# Varying a minibinder against a Bys1 family protein

The target is a Bys1 family protein from *Aureobasidium pullulans*.

Target sequence: MHFSTFTAASVLALASSTFASKVAVKNNCPQDIFLQITRQDQSHTQQKIASNGGYFSEQLNGQGNSYGITKNQDYYSPNTPKLIWGASDSAGVVYYSLNNVDGNPFNGQSVKLTGNQQSCPAVTSVDGSTKACSNVNDFTLTLC

Starting minibinder: MEELVRELFKYLDEKGLEVREVEVSGQEPNEETLEEFMKKAEKSLEEQLKKLDKETAEKIRRMFKRILREIRRRKRRQ

The predicted pose of the binder on its target:
Amino acid sequence: MHFSTFTAASVLALASSTFASKVAVKNNCPQDIFLQITRQDQSHTQQKIASNGGYFSEQLNGQGNSYGITKNQDYYSPNTPKLIWGASDSAGVVYYSLNNVDGNPFNGQSVKLTGNQQSCPAVTSVDGSTKACSNVNDFTLTLC
Amino acid sequence: MEELVRELFKYLDEKGLEVREVEVSGQEPNEETLEEFMKKAEKSLEEQLKKLDKETAEKIRRMFKRILREIRRRKRRQ
């Protein structure tokens, strides 16, 4: 009966970082994809993003985040092509890159990284270079 | 520092100004990469700033200058 009062305190703690960029992955491809999130401390999680409009988002937290995308679950196999989106938020700037590792899982398909403000135009090139944009943007990686 | 950078880029967006895709040479975020980003961002706006009213262009240049001075101050402490 009394434990329902504790939920308000946890919401306040989560709201303390409301100014950080949102990062999102939208899967318009006809296949399911798998998102491996790796943090700076090397901890990781994996989840499926459904085909035909599946969506993931989170608030970008700090440096050393990796959003690795594959078309199968075997992320660490050298036979699994990967699209890796690296992102770090530091001092109001998001530093990011797109790399293919072990092949291109989206060969012949569209890959587009967009910011939601005019100060961060779209990126469609996967070339491993480090790009930077203000963290006033939210970022969406749209596949297909 | 974050607050100053965010204030500038919110203002640039309000004015419809576009910072072109900025590529930095270092992979690790630090004072050098932040300075590189800020200098390249300002340079990418140069032609757009010439087309603005004098007051707005001067305000934007002051905001860039304030951030660059703070970066240089932090570098001297290291």
């Amino acid at each position: 009966m009394h434990f329902s009062t504790f939920t308000a305190a946890s919401v306040l703690a989560l709201a303390s970082s409301t100014f950080a960029s949102k990062v999102a992955v939208k899967n318009n491809c006809p296949q399911d994809i798998f998102l491996q999130i790796t943090r700076q401390d090397q901890s990781h999680t994996q989840q499926k993003i459904a085909s035909n409009g599946g969506y993931f988002s989170e608030q970008l937290n700090g440096q050393g985040n990796s959003y690795g995308i594959t078309k199968n679950q075997d992320y660490y196999s050298p036979n699994t092509p990967k699209l890796i989106w690296g992102a770090s938020d530091s001092a109001g700037v998001v530093y990011y890159s797109l790399n293919n590792v072990d092949g291109n899982p989206f060969n012949g398909q569209s890959v587009k990284l967009t910011g939601n403000q005019q100060s961060c135009p779209a990126v469609t090139s996967v070339d491993g270079s480090t790009k930077a944009c203000s963290n006033v943007n939210d970022f969406t990686l749209t596949l297909c | 520092m974050e607050e100053l950078v965010r204030e500038l880029f919110k203002y640039l967006d309000e004015k419809g100004l576009e910072v072109r895709e900025v590529e930095v040479s270092g992979q690790e975020p630090n004072e050098e990469t932040l300075e590189e980003f800020m200098k390249k961002a300002e340079k990418s706006l140069e032609e757009q700033l010439k087309k603005l009213d004098k007051e707005t262009a001067e305000k934007i240049r002051r905001m860039f200058k304030r951030i660059l001075r703070e970066i240089r101050r932090r570098k001297r402490r290291q």

All structures and binding effects described here are predicted by computation rather than measured at the bench.

## 1. E2Y, V5G and R6M

These replacements fall in the binder's first helix. E2 lies against target A91 and G92, near the like-charged D89, and hydrogen-bonds to N135. V5 rests on target G92, while R6 contacts target F19, N135 and V136, hydrogen-bonding to the first two.

Given these changes, the variant is expected to bind far more weakly than the starting design, which remains the incumbent. No reliable bound arrangement emerges. Methionine cannot reproduce arginine's hydrogen bonds and glycine tends to loosen a helix, so either could contribute.

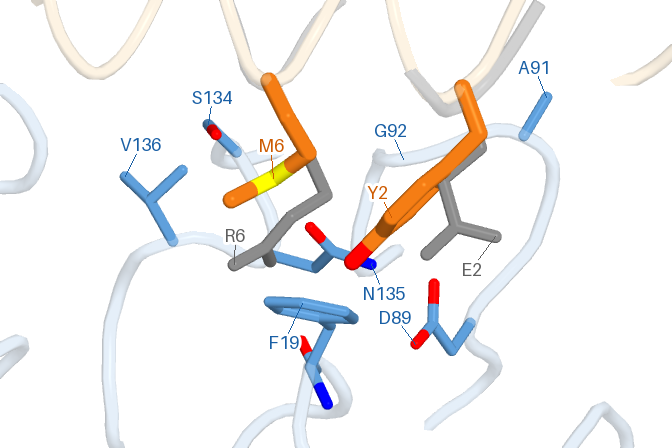
E2Y and R6M overlaid on the earlier pose near target F19, D89, A91, G92 and N135, with old side chains gray, new ones orange and target residues blue. Here and below, any dashes link polar atoms that lie close in one sampled model; the description keeps to bonds found in a majority of the models.

## 2. V5I and E23I

Binder V5 sits on target G92, and E23, in the loop between the first two helices, lies against and hydrogen-bonds to target S129.

The variant is predicted to associate much less readily than the incumbent, and its position on the target is uncertain. Isoleucine might crowd the backbone at G92, and it offers S129 no hydrogen bond, but the effects cannot be separated.

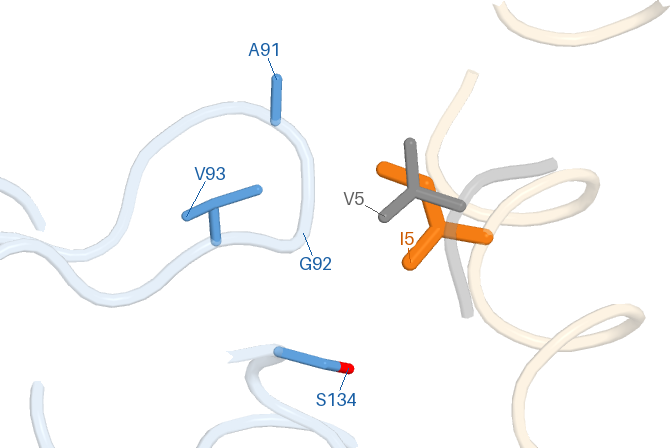
V5I overlaid on the earlier pose beside target A91, G92, V93 and S134.

## 3. F9L, D13E and E32K

In the first helix, F9 lies across target S134 and V136, while D13 touches target Q117 and hydrogen-bonds to S119. E32, in the second helix, has no lasting target contact.

Together these replacements sharply lower predicted affinity, leaving no trustworthy pose. Even conservative changes alter shape: leucine covers less surface than phenylalanine, and glutamate may carry its carboxylate past S119.

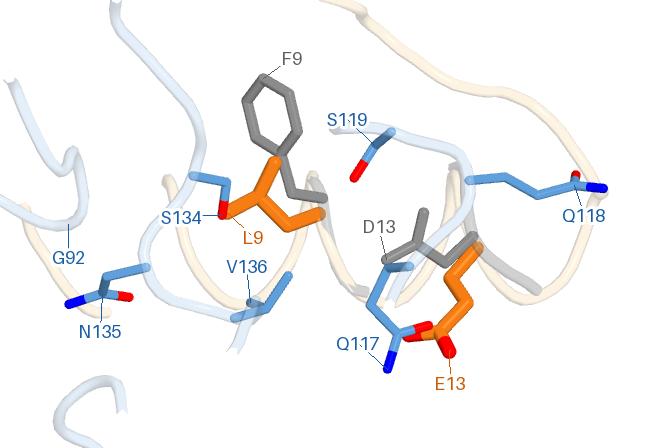
F9L and D13E overlaid on the earlier pose near target Q117, S119, S134 and V136.

## 4. E2D and R6H

Binder E2 and R6 both hydrogen-bond to target N135. E2 also covers target A91 and G92, and R6 reaches F19 and V136.

With this pair, the variant is expected to fall far short of the incumbent in binding. D2 retains only A91. H6 still touches F19 and V136 and hydrogen-bonds to N135, but arginine's bonds to the target backbone are gone, and binder K10 leaves V136. The shorter side chains probably lack the reach this patch requires.

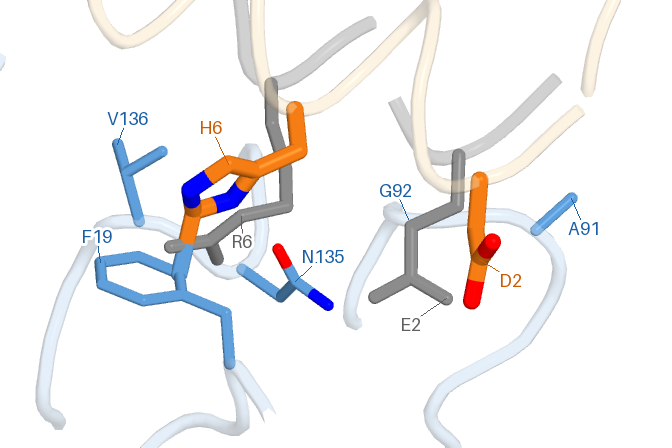
R6H and E2D beside target F19, A91, G92, N135 and V136.

## 5. K10L and T33S

K10, in the first helix, leans on target V136. T33, in the second, rests against target Y95.

This variant is predicted to associate more readily and becomes the incumbent, carrying both replacements forward. L10 keeps the V136 contact, while S33 stays against Y95 and adds a hydrogen bond to it. Leucine is a natural partner for valine, and the smaller serine may orient its hydroxyl more freely. Either or both could account for the gain.

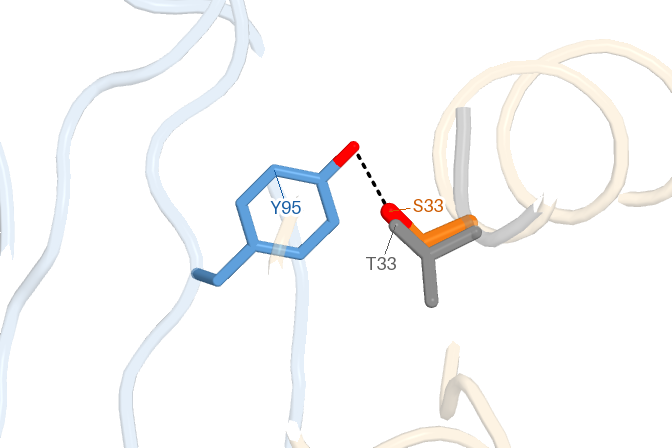
T33S beside target Y95.

## 6. E18D and E23D

Both binder loop glutamates lose a methylene. In the incumbent, E18 contacts target Q118 and E23 contacts target S129.

The effect is a steep drop in predicted affinity. D18 only grazes Q118 and S119, although D23 keeps S129 and gains a salt bridge to target K131. Binder Q27 and L34 also find new contacts, but V5 leaves target G92 and R6 loosens its hold on N135. The gains apparently cannot repay a poorer seating of the first helix.

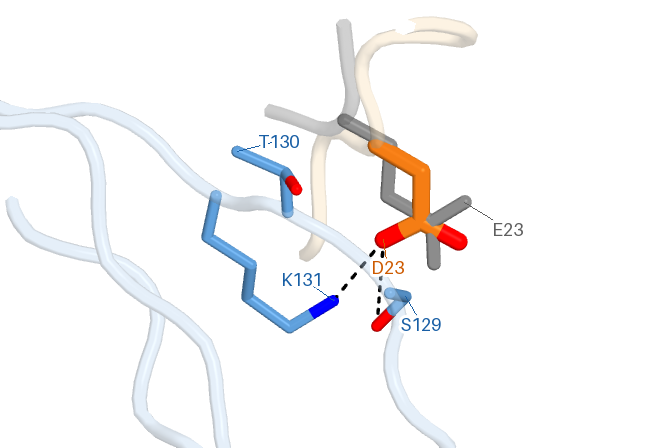
E23D beside target S129, T130 and K131.

## 7. D13S and L34M

Binder D13 now rests against target Q117. L34, in the second helix, hydrogen-bonds through its backbone to target Y95.

Given these replacements, binding is expected to be far weaker than the incumbent's. S13 scarcely reaches Q117, and M34 meets target V93 without the bond to Y95. Binder V5, R6 and V19 also lose packing against the target. Methionine has the same backbone as leucine, so the missing bond suggests a small displacement of the helix.

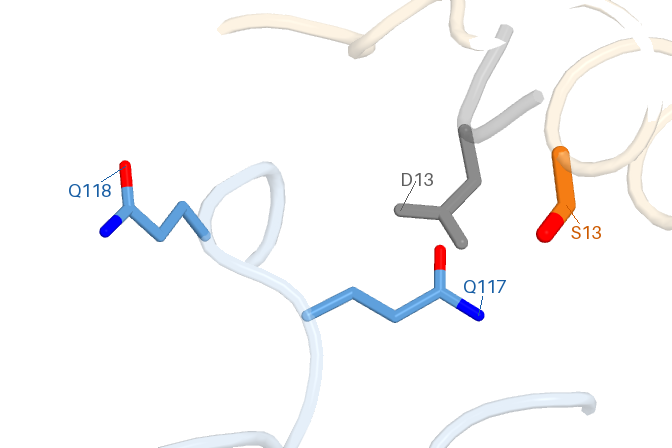
D13S near target Q117 and Q118.

## 8. E2N, L10E and L17V

Binder E2 contacts target A91, G92 and N135, L10 covers V136, and the loop residue L17 brushes Q118 and S119.

The variant is predicted to associate far less readily. N2 keeps only A91, E10 hardly meets V136, and V17 has no persistent partner. Binder M1 picks up A91, but D13 and V19 slip off their target contacts. A carboxylate probably suits V136 poorly, and removing the charge repulsion with target D89 is not enough to compensate.

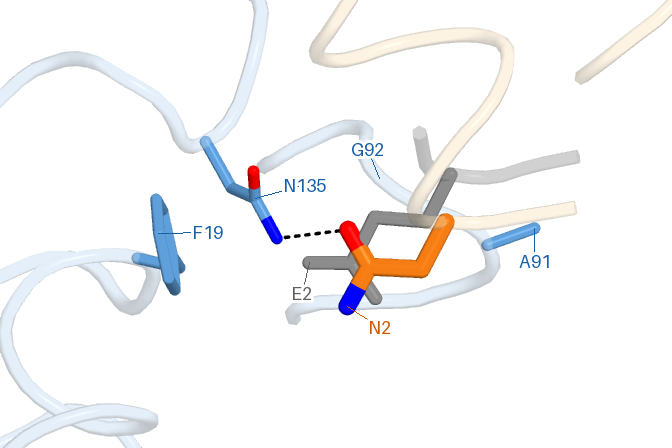
E2N near target F19, A91, G92 and N135.

## 9. M1K, E2Y and E23P

The binder's terminal M1 skims target A91, E2 spans A91, G92 and N135, and E23 lies on S129.

These changes cut predicted affinity heavily. K1 makes no stable contact, Y2 holds only A91, and P23 just grazes target T130. Binder E21 gains target P121, but R6, D13 and V19 lose packing. Like aspartate and asparagine, tyrosine fails to reproduce glutamate's bond to N135. Proline may also distort the loop between V22 and V24, whose backbones pair with the target.

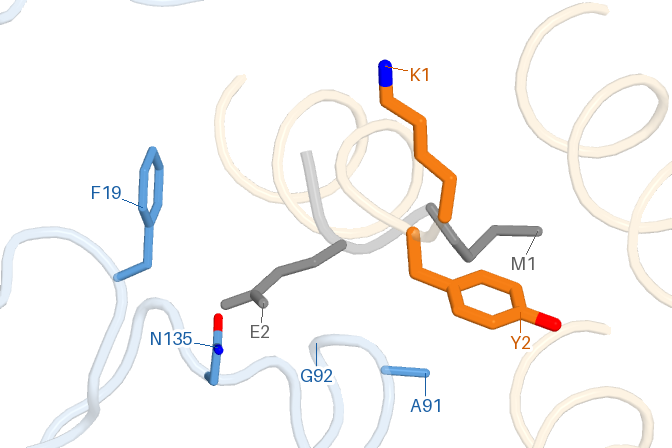
E2Y and M1K near target F19, A91, G92 and N135.

## 10. L12I and A41V

Neither L12, in the binder's first helix, nor A41, in its second, touches the target consistently.

With these replacements, the variant is expected to surpass the incumbent in binding, and both are kept. I12 and V41 also stay clear of any sustained contact, so the interface does not explain the gain. They may improve packing between the binder's own helices.

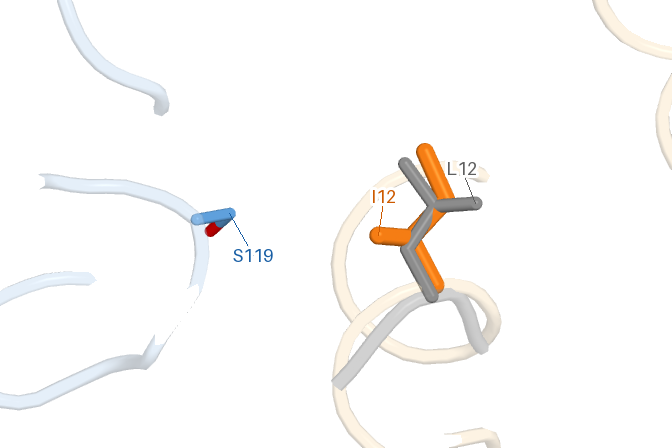
L12I with target S119 nearby.

## 11. R20K, E21L and N30T

All lie in the binder's loop. R20 brushes target P121, E21 lies along target K131 and forms a salt bridge with it, and N30 has no regular partner.

The variant is predicted to associate much less readily than the incumbent and cannot be placed reliably. Leucine necessarily gives up the salt bridge, but this combination cannot show whether that is the cause.

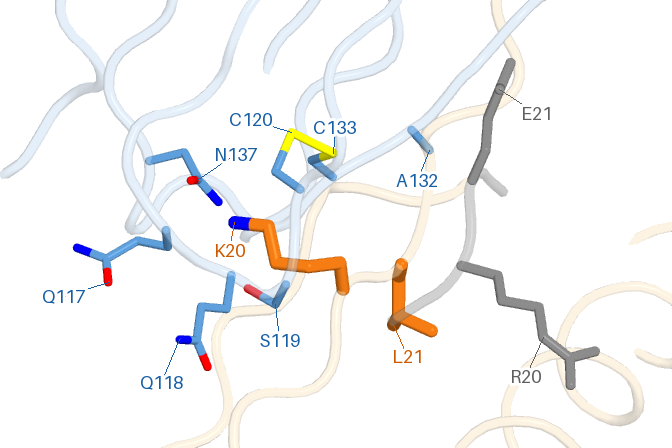
E21L and R20K overlaid on the earlier pose near target Q117, Q118, S119, C120, A132 and C133.

## 12. E21L and E47D

Binder E21, the partner of target K131, changes along with E47, a second-helix residue with no settled target contact.

The pair greatly lowers predicted affinity, again without a dependable pose. Loss of the salt bridge is one candidate, but aspartate also favors helices less than glutamate does, so the cause remains open.

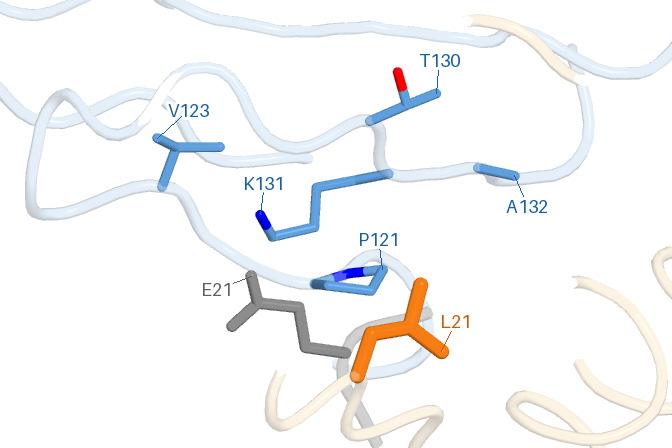
E21L with target P121, V123, T130, K131 and A132.

## 13. R20K, E21L and D53E

Binder R20 lightly touches target P121 and E21 pairs with K131. D53, in a later loop, makes no sustained target contact.

Given this set, the variant is expected to bind far more weakly than the incumbent. The binder shifts, and none of the new side chains engages the target steadily. V5 leaves target G92 and R6 loses part of its grip on N135. In this position, L21 seems to gain nothing in exchange for the salt bridge.

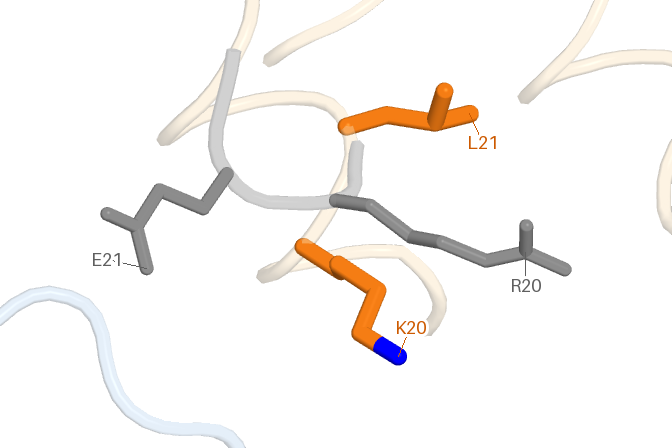
E21L and R20K with the old binder overlaid on the new pose, and no target residue close enough to draw.

## 14. E21L, N30T and E32D

The binder's E21, paired with target K131, is replaced alongside N30 and E32, which flank the start of the second helix without regular target contacts.

This variant is predicted to associate far less readily. The pose moves, the new residues find no lasting partners, and binder E2 loses target G92 and N135. Changes at the helix entrance might reposition the loop, though their share is unknown.

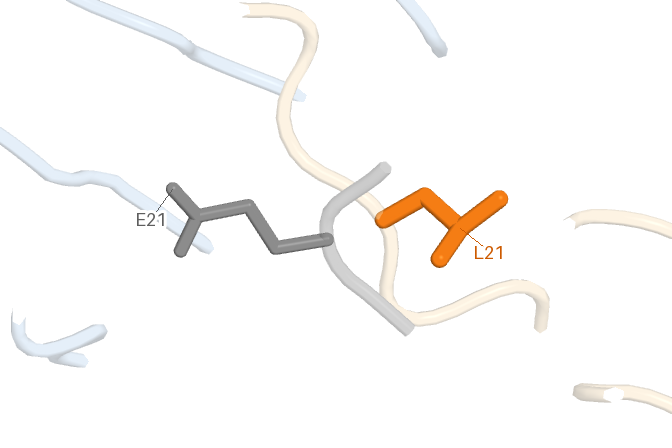
E21L with the old binder overlaid on the new pose, and no target residue within drawing range.

## 15. V5Q, L17F and E21K

Binder V5 rests on target G92, L17 skims Q118 and S119, and E21 forms its salt bridge with K131.

The result is a large fall in predicted affinity. The binder adopts a different pose, in which none of the new residues holds the target. In the incumbent's arrangement, K21 would probably be repelled by K131, and glutamine might fit poorly against G92.

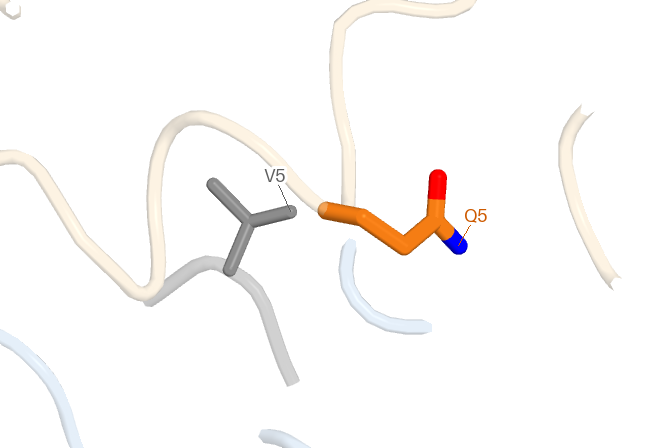
V5Q with the old binder overlaid on the new pose, and no target residue near enough to show.

## 16. Y11L, R20K and E21L

Y11, in the binder's first helix, has no consistent target contact. R20 grazes target P121, and E21 pairs with K131.

With these replacements, the variant is expected to outdo the incumbent in binding, and it takes over with all three. L21 nestles against target P121, V123 and K131. K20 still just brushes P121, L11 has no steady partner, and binder E23 no longer lies closely against target S129.

The salt bridge is therefore dispensable here, plausibly because leucine fits the nonpolar surface of proline, valine and the lysine stem. Yet R20K and E21L also appear in variants 11 and 13, which fare much worse. Y11L may help seat the loop, or N30T and D53E may have hindered it; no variant isolates these effects.

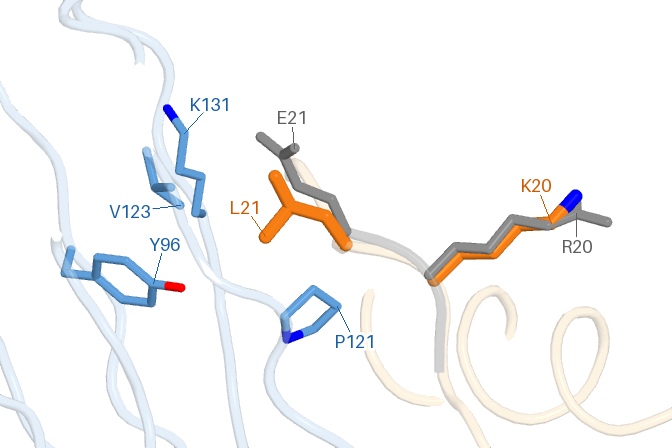
E21L and R20K near target Y96, P121, V123 and K131.

## 17. R6L and I12T

Binder R6 lies across target F19, N135 and V136, hydrogen-bonding to N135 at both backbone and side chain. I12 only grazes target S119.

The variant is predicted to associate far less readily, with no reliable pose, so the incumbent stands. Leucine cannot supply arginine's hydrogen bonds, and threonine may weaken the binder's internal packing.

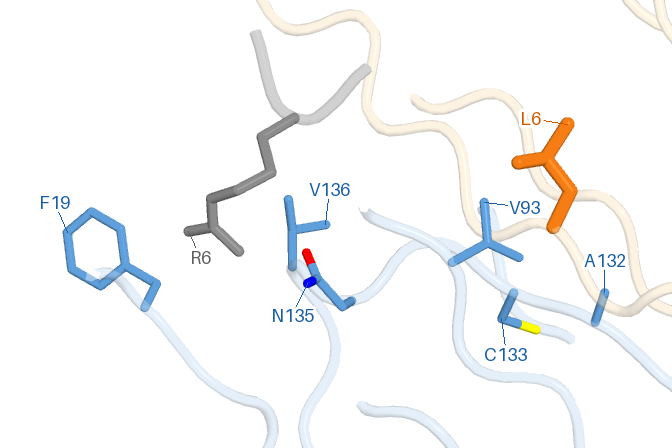
R6L overlaid on the earlier pose near target F19, N135 and V136.

## The final design

The best design is variant 16, carrying K10L, Y11L, L12I, R20K, E21L, T33S and A41V. It is predicted to bind far better than the starting design, with a confidently modelled interface.

Final sequence: MEELVRELFLLIDEKGLEVKLVEVSGQEPNEESLEEFMKKVEKSLEEQLKKLDKETAEKIRRMFKRILREIRRRKRRQ

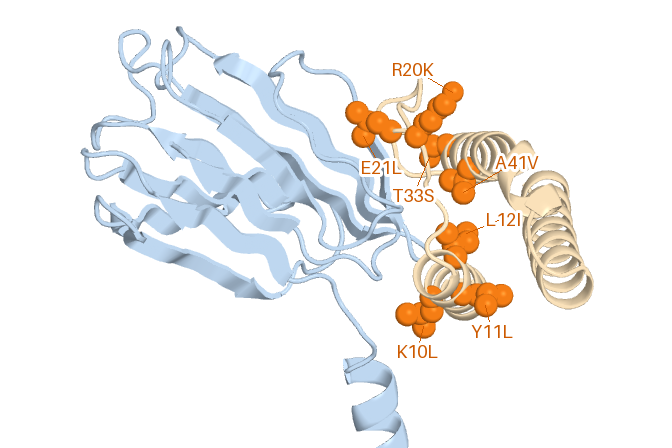
The final complex, with the target pale blue, the binder pale orange and side chains that differ from the start as orange spheres.

## What this target wants

Along the binder's first helix, the predictions favor long polar side chains, E2 and R6, reaching target N135, and a compact V5 against G92. Hydrophobic F9 and L10 cover target V136, while D13 hydrogen-bonds to S119.

In the loop, they favor preserving the backbone pairing of V22 and V24 with target A132 and T130, with E23 bonding to S129. Position 21 can take glutamate for target K131 or, in a suitable background, leucine for the P121 and V123 patch. Binder V24, P29, S33 and the L34 backbone surround target Y95, where a small hydroxyl side chain at 33 fits well, and aromatic F37 covers target V93, A132 and C133.

The predictions disfavor variants that replace E2, V5, R6, F9, D13 or E23, shorten E18, or put an acid at 10 or a lysine at 21. Each of these changes came with others, so the warnings apply most firmly to the combinations tried. Nonpolar replacements at 11, 12 and 41 accompany predicted gains despite little or no target contact, suggesting that the binder's own packing matters too.